# Shaping a minibinder against the toxin RelE

The surface this binder covers on RelE, a toxin from Erysipelotrichales, is rich in lysine and arginine. It spans a patch of strands, a long loop with several hydrophobic side chains, and a helix bearing a tyrosine and a valine.

Target sequence: MNWDYVLTEEAKKDFKKMDGTQKQIVLAMLEKLRINPLPKFKGGYGIPLGNDTTTGNLSTYLKLKARGFGIRIVYELIEEDGISKVIVIGMREDKKVYKQAVKRIRQQKAD

Starting binder sequence: DPDREFELTNEAIDELGDLAAELGLSDEAADDFESEVSMVASGKAPGLDPNVSVSAEDILRVYKEMKELLKEGMSAEDLIEYLFDELKRLAAQ

In silico complex, binder last:
Amino acid sequence: MNWDYVLTEEAKKDFKKMDGTQKQIVLAMLEKLRINPLPKFKGGYGIPLGNDTTTGNLSTYLKLKARGFGIRIVYELIEEDGISKVIVIGMREDKKVYKQAVKRIRQQKAD
Amino acid sequence: DPDREFELTNEAIDELGDLAAELGLSDEAADDFESEVSMVASGKAPGLDPNVSVSAEDILRVYKEMKELLKEGMSAEDLIEYLFDELKRLAAQ
């Protein structure tokens, strides 16, 4: 199966706000989605997310992390199409990445 | 409410993974640990009954034991195996 990714319009804006070093790290992270976006328990890079009462429901979504740089990427794997849909590219220090992902997902479904 | 079960949020699980890496696990091993904690918290860990869950307090207790085992010189590979086995044991109770 050939894997690829697409960014939502909001995720494109997230990427544009980053500096050159951050952009290079994000590009390296996104390349993992072209290599293997499956969850870790299936041998991929994706860390599964869950449902919690504080943040909301992300139980069908996955993330990537760059710990040294504080970057997180939240994505939806559309496995039948081989596409990872990137929802949020955010910084750990904001402590809003998962809440932002839930908000964007809810707006996407309402549209 | 002191009687309400403590819930592991996506943000708390993220922090546990970062702490595991700070304690000496490689980034890949910390990602494996974080993934397993997330699945156990959701009742989806491989080999576990989907109707059984592990409390946030149990996971935090296992994390504290991990810190002590690292101080005693346990290798990261052995520690990951211990943590998986312990989380599975708690989920089976």

The 93-residue minibinder meets RelE mainly through its first two helices. Each trial adds mutations to the parent sequence, the best design so far, and is compared with it. All structures and binding effects come from computational predictions, so experiments could tell a different story.

## Trial 1: E7L+L8K

E7L+L8K is predicted to be harmless, and the parent sequence stays as it is. In helix 1, binder L7 gives up glutamate's hydrogen bonds to target T53 and rests against target Y98 and K99, while binder K8 makes no lasting contact. The binder shifts, losing contacts with target D52 but pairing its D3 with target R106. These gains and losses may cancel.

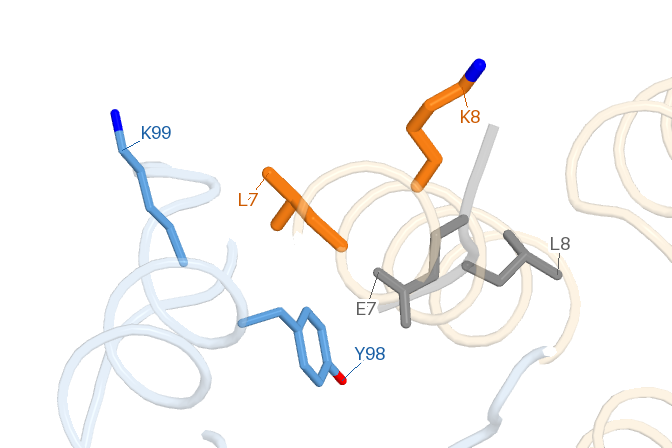
E7L+L8K near target Y98 and K99, with the old binder overlaid on the new pose, old side chains in gray, new ones in orange and target residues in blue. In every panel, a dashed line is a polar contact in that particular model; the description keeps to bonds found in a majority of the models.

## Trial 2: G17Y+E28W+S35D

With G17Y+E28W+S35D, predicted binding is greatly reduced. Binder G17 and E28 originally only graze the target, while S35 sits against target K40. The variant cannot be placed reliably, so no new contacts explain the drop, though crowding by the large rings is one possibility.

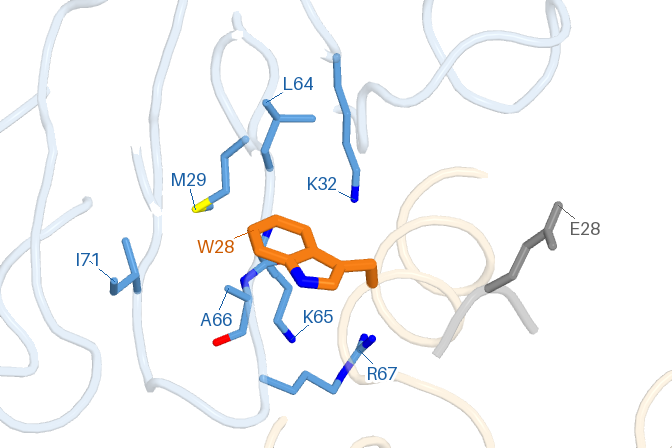
E28W overlaid on the earlier design's pose, with target residues including K65, A66 and R67.

## Trial 3: N10S+E28F

N10S+E28F ranks worse. Binder N10 nestles among target L49, G50 and Y98 and hydrogen bonds to target G50 and D52, whereas serine keeps only the Y98 contact. Binder position 28 stays peripheral, so the likelier cause is that serine is too short to span the target's loop and helix.

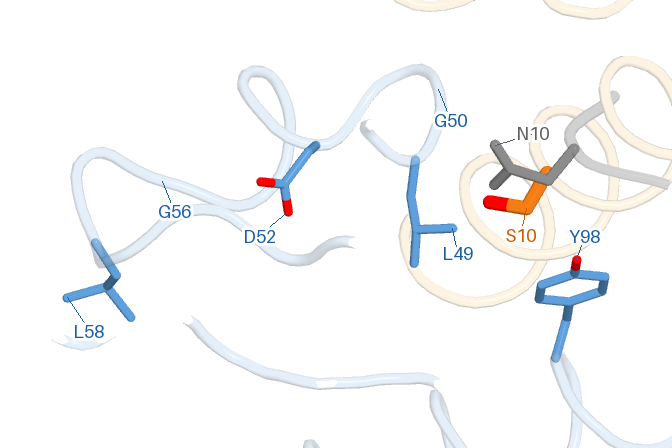
N10S with target L49, G50, D52 and Y98.

## Trial 4: T9L+K44R+S55P

T9L+K44R+S55P is predicted to be helpful and becomes the parent sequence. Binder position 9 moves from target D52 to lie against G50 and N51. In a binder loop, R44 hydrogen bonds to the backbone of target L49, where lysine made little contact, and P55 stays off the interface.

The pose shifts too: binder E7 leaves target T53, and binder D3 gains target V102 and R106. The new loop contacts plausibly contribute, but no single mutation can take the credit.

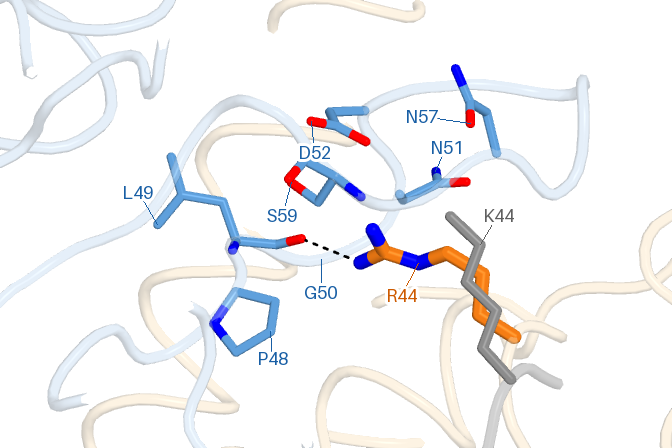
K44R beside target P48, L49, G50 and N51.

## Trial 5: F6I+N10L+S35K

Predicted binding is reduced by F6I+N10L+S35K. As the pose moves, binder I6 meets target T55 in place of L49 and V102. Binder L10, lacking an amide side chain, loses the hydrogen bond to target G50. Binder K35 leaves target K40, perhaps through charge repulsion. Any of these could matter.

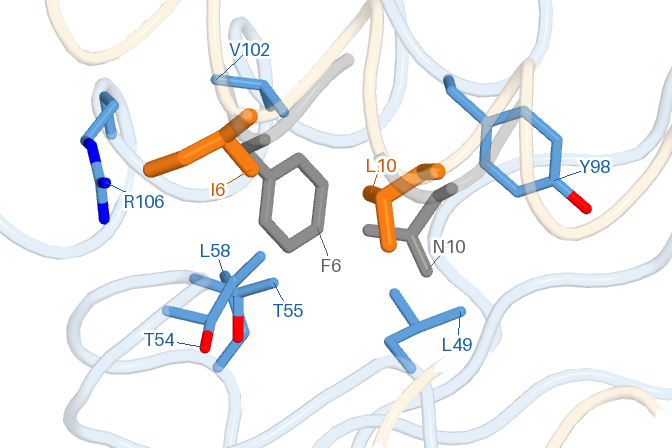
F6I+N10L with target L49, T55, Y98 and V102.

## Trial 6: A30M+D32N+S42K

A30M+D32N+S42K, all in helix 2, is predicted to be harmful. Binder M30 gains contact with target R67, but neutral N32 loses the salt bridge to target K40. Binder position 42 switches its hydrogen bond from the backbone of target N51 to that of L49, while binder S38 and R44 lose theirs to L49. The long lysine may be displacing its neighbors.

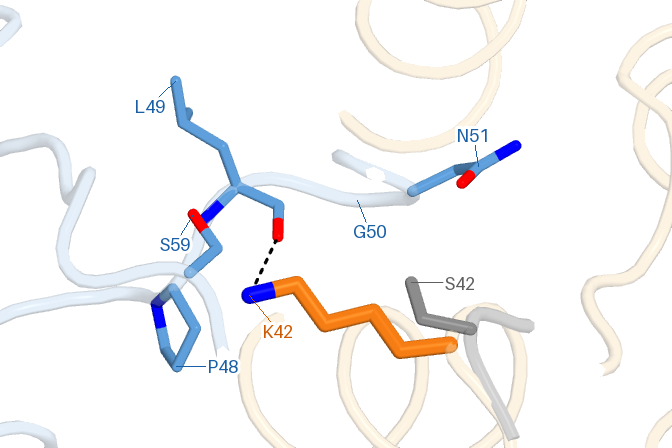
S42K near target L49, G50 and N51.

## Trial 7: F6R+S35W

F6R+S35W ranks far worse. Arginine gives up the packing of binder F6 against target L49 and V102, a hydrophobic pair that probably suits a ring better than a charge. Binder W35 reaches target F41 and P48, but binder M39 loses those same partners, suggesting that tryptophan merely takes its place.

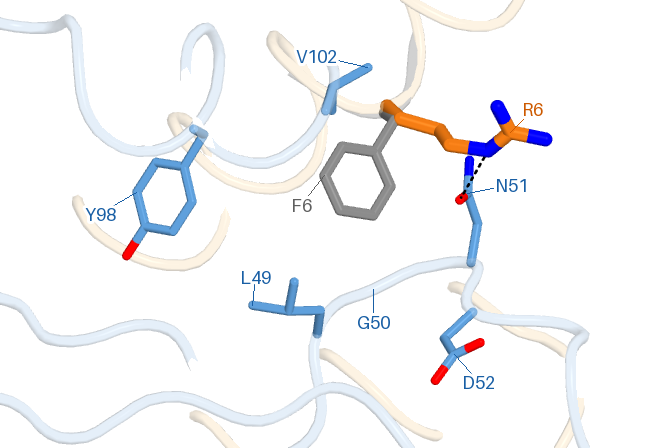
F6R with target L49, N51, Y98 and V102.

## Trial 8: D31T+E34S+S53D

D31T+E34S+S53D sharply reduces predicted binding. Binder E34 forms salt bridges with target K63, K65 and R67, and short, neutral serine keeps none. Binder T31 retains its packing but offers target R67 a hydrogen bond in place of a salt bridge, while binder D53 has no stable partner. Removing negative charge opposite this basic patch is the likely cost.

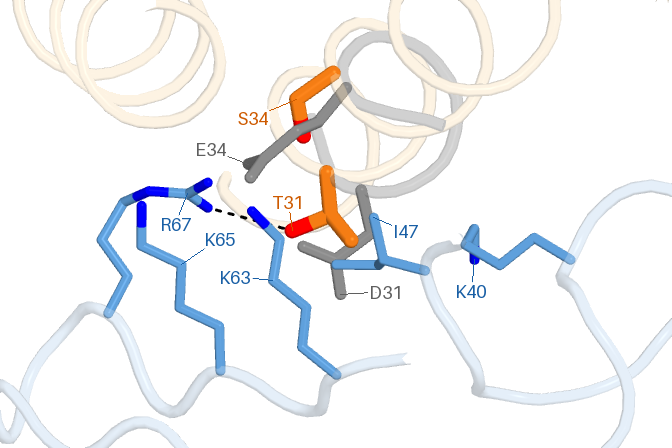
D31T+E34S facing target I47, K63, K65 and R67.

## Trial 9: P2E+D3E+A20L

Predicted binding is essentially unchanged by P2E+D3E+A20L, which is not carried forward. Binder E3 keeps aspartate's contacts with target V102 and R106, so either acid seems to fit. Binder E2 adds a hydrogen bond to target T53, and binder L20 stays clear of RelE. Elsewhere, binder S38 loses some bonds to the target backbone, possibly offsetting the gain.

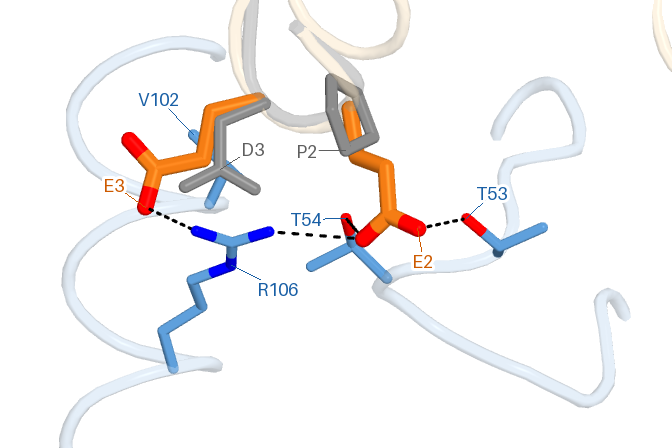
P2E+D3E with target T53, V102 and R106.

## Trial 10: I13V+S38R+R44H

I13V+S38R+R44H ranks about level with the parent sequence, which stays in place. Binder R38 keeps serine's hydrogen bonds to target P48 and L49, drops the one to G50, and leans on L49. Binder H44 loses arginine's backbone partner, and V13 makes no lasting contact. Binder N10 moves its hydrogen bond from target G50 to L49, suggesting that this loop accepts several bonding arrangements.

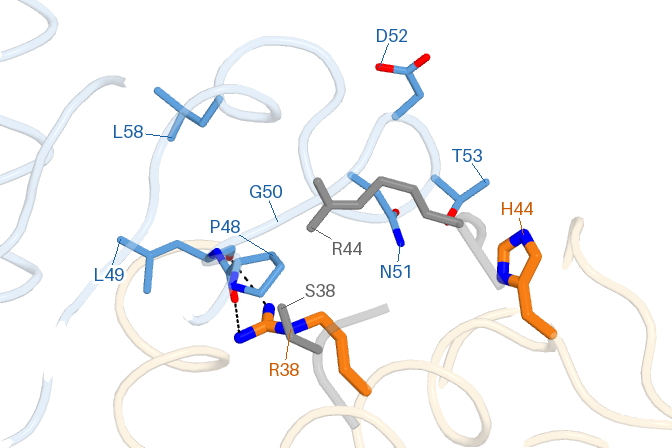
S38R+R44H along target P48, L49 and G50.

## Trial 11: S38T+E72Q

S38T+E72Q improves predicted binding, and both mutations join the parent sequence. Binder position 38 trades hydrogen bonds to the target backbone for packing against target P48 and L49, while position 72 in helix 3 remains off the interface. Threonine's extra methyl group may suit this nonpolar spot, although its effect is not isolated. The gain comes despite binder D14 and E15 losing salt bridges to target R92.

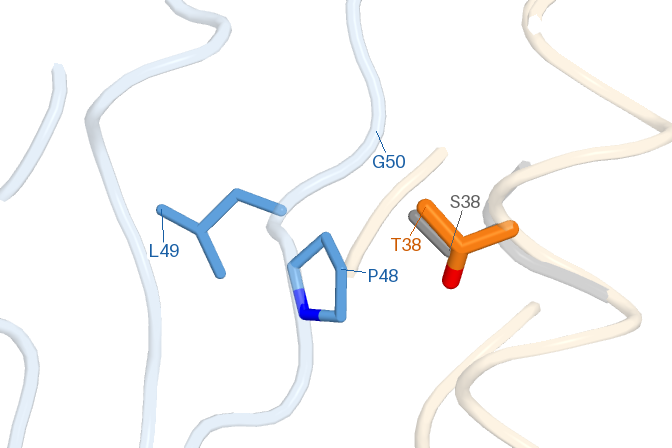
S38T beside target P48, L49 and G50.

## Trial 12: E7M+L9Y+E34I

E7M+L9Y+E34I is predicted to be very harmful. In a shifted pose, binder M7 touches target Y98 and K99, and binder Y9 lies against target L49 and G50. Binder I34 cannot make glutamate's salt bridges, and binder D14 also loses its bonds to target K65. As in trial 8, losing the acid at position 34 is the leading suspect.

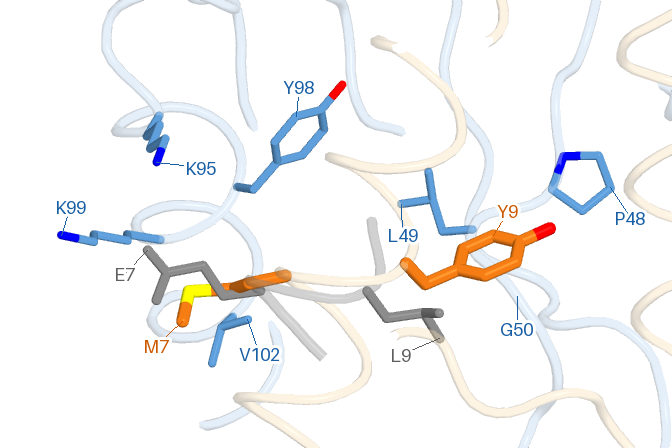
E7M+L9Y with target L49, G50, Y98 and K99.

## Trial 13: E5R+E11P+D32K

E5R+E11P+D32K leaves predicted binding about the same and is not kept. Binder R5 removes an acid close to target D52, and binder P11 keeps contact with target Y98 while adding K95, despite proline's tendency to disturb helices. Binder K32 loses the salt bridge to target K40, so that pairing is apparently either dispensable or compensated here.

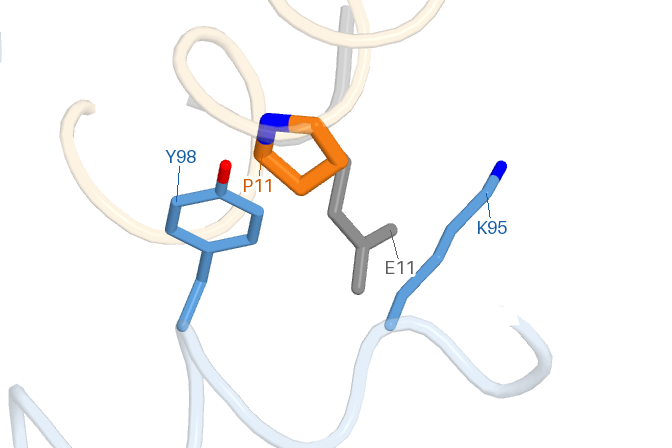
E11P next to target K95 and Y98.

## Trial 14: N10H+D32F+M39V

The variant N10H+D32F+M39V ranks worse. The binder shifts, with its H10 bonding to the backbone of target L49 instead of G50. Binder F32 only brushes target K40 and F41, and the shorter V39 loses methionine's packing against target F41 and P48. Similar contact changes at positions 10 and 32 are tolerated in trials 10 and 13, so the cause may be valine's short reach or the combination.

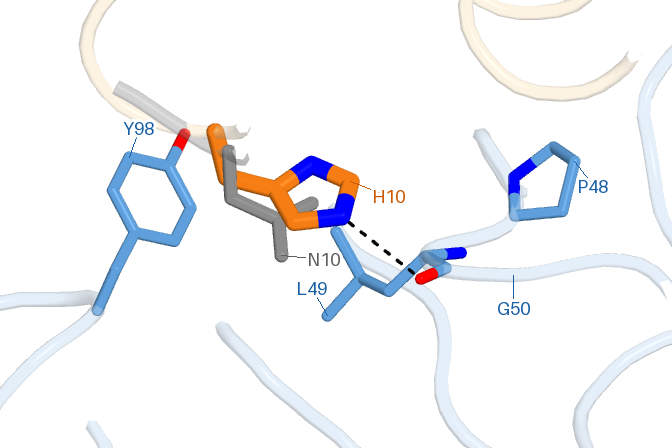
N10H with target P48, L49, G50 and Y98.

## Trial 15: E5F+L9F+D31N

E5F+L9F+D31N is predicted to be harmful. Binder F5 picks up target N51, while binder F9 keeps only target G50. Binder N31 preserves aspartate's shape but replaces its salt bridge to target R67 with a hydrogen bond. Binder T38 and M39 also slip off target P48, so both lost charge and looser packing may contribute.

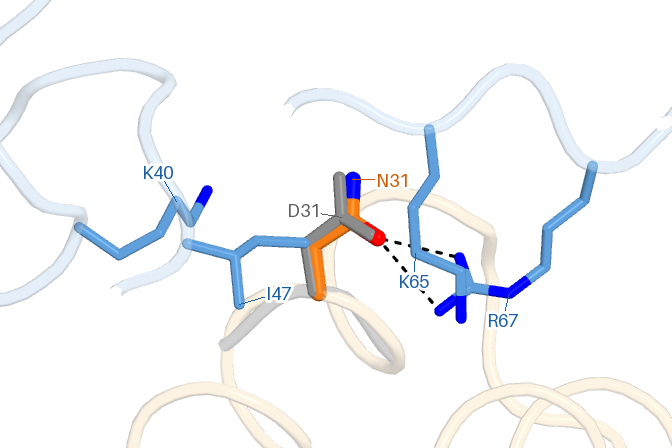
D31N near target K40, I47, K65 and R67.

## Trial 16: L23I+L60R+L83V

L23I+L60R+L83V ranks better and becomes the parent sequence. These positions, in helices 1, 3 and 4, make no sustained contact with RelE before or after. Elsewhere, binder M39 gains target L58 and binder R44 bonds to the backbone of target G56, while some other packing is lost. The contacts do not clearly explain the gain, which might reflect how the binder's helices settle together.

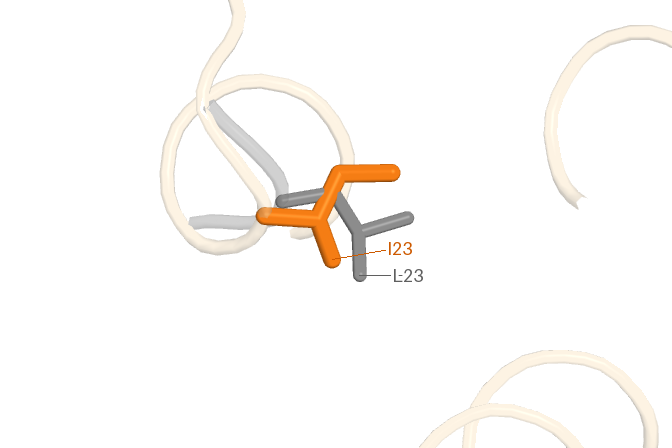
L23I, with no target residue close enough to be drawn.

## Trial 17: E11K+D14L+D18I

Predicted binding is severely reduced with E11K+D14L+D18I. In the parent sequence, binder E11 touches target Y98, binder D14 engages target K65, R72 and Y98, and binder D18 pairs with target K65, R67 and R72. The variant has no reliable pose to inspect, but stripping these acids from helix 1 probably destroys its charge match with RelE.

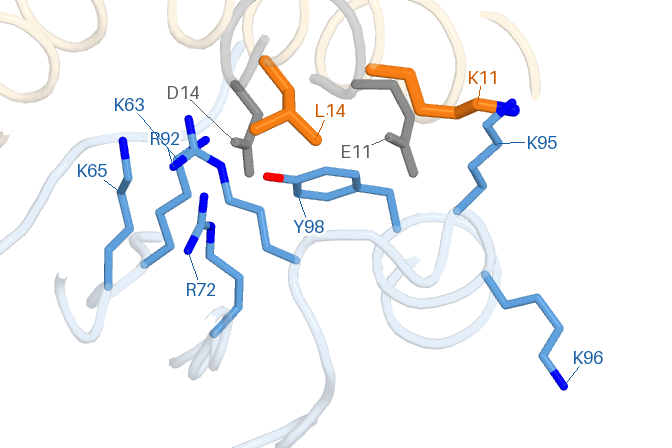
E11K+D14L with target residues including K65, R72 and Y98.

## The best design

The best design comes from trial 16 and carries T9L+L23I+S38T+K44R+S55P+L60R+E72Q+L83V. It ranks far better than the start, and its interface is predicted with confidence.

Final binder sequence: DPDREFELLNEAIDELGDLAAEIGLSDEAADDFESEVTMVASGRAPGLDPNVSVPAEDIRRVYKEMKELLKQGMSAEDLIEYVFDELKRLAAQ

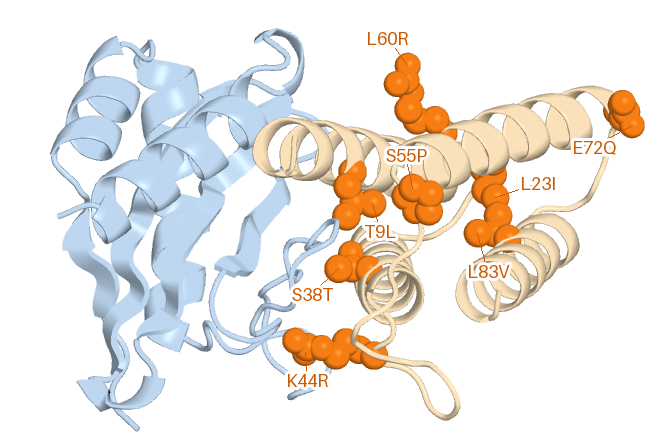
The whole final complex, with the target in pale blue, the binder in pale orange and side chains that differ from the start as orange spheres.

## What RelE wants from a binder

Above all, the predictions favor acids facing target K63, K65, R67 and R72. Binder D14, D18, D31 and E34 supply them, and every trial removing any of these ranks worse, though always alongside other mutations. At the edges, either acid at binder position 3 pairs with target R106, and the charge at binder position 32 seems negotiable.

Around that core, they favor a phenylalanine at binder position 6 against target L49 and V102, and an asparagine at position 10 spanning the target's loop and Y98. Along that loop, the best design places its own L9, T38 and M39 for packing and R44 for a hydrogen bond to the backbone.

The changes to avoid, judging from the combinations that rank worse, are neutralizing the central acids, replacing binder F6 or N10, putting aromatic rings at position 9, and swapping the small S35 for a bulky or charged side chain.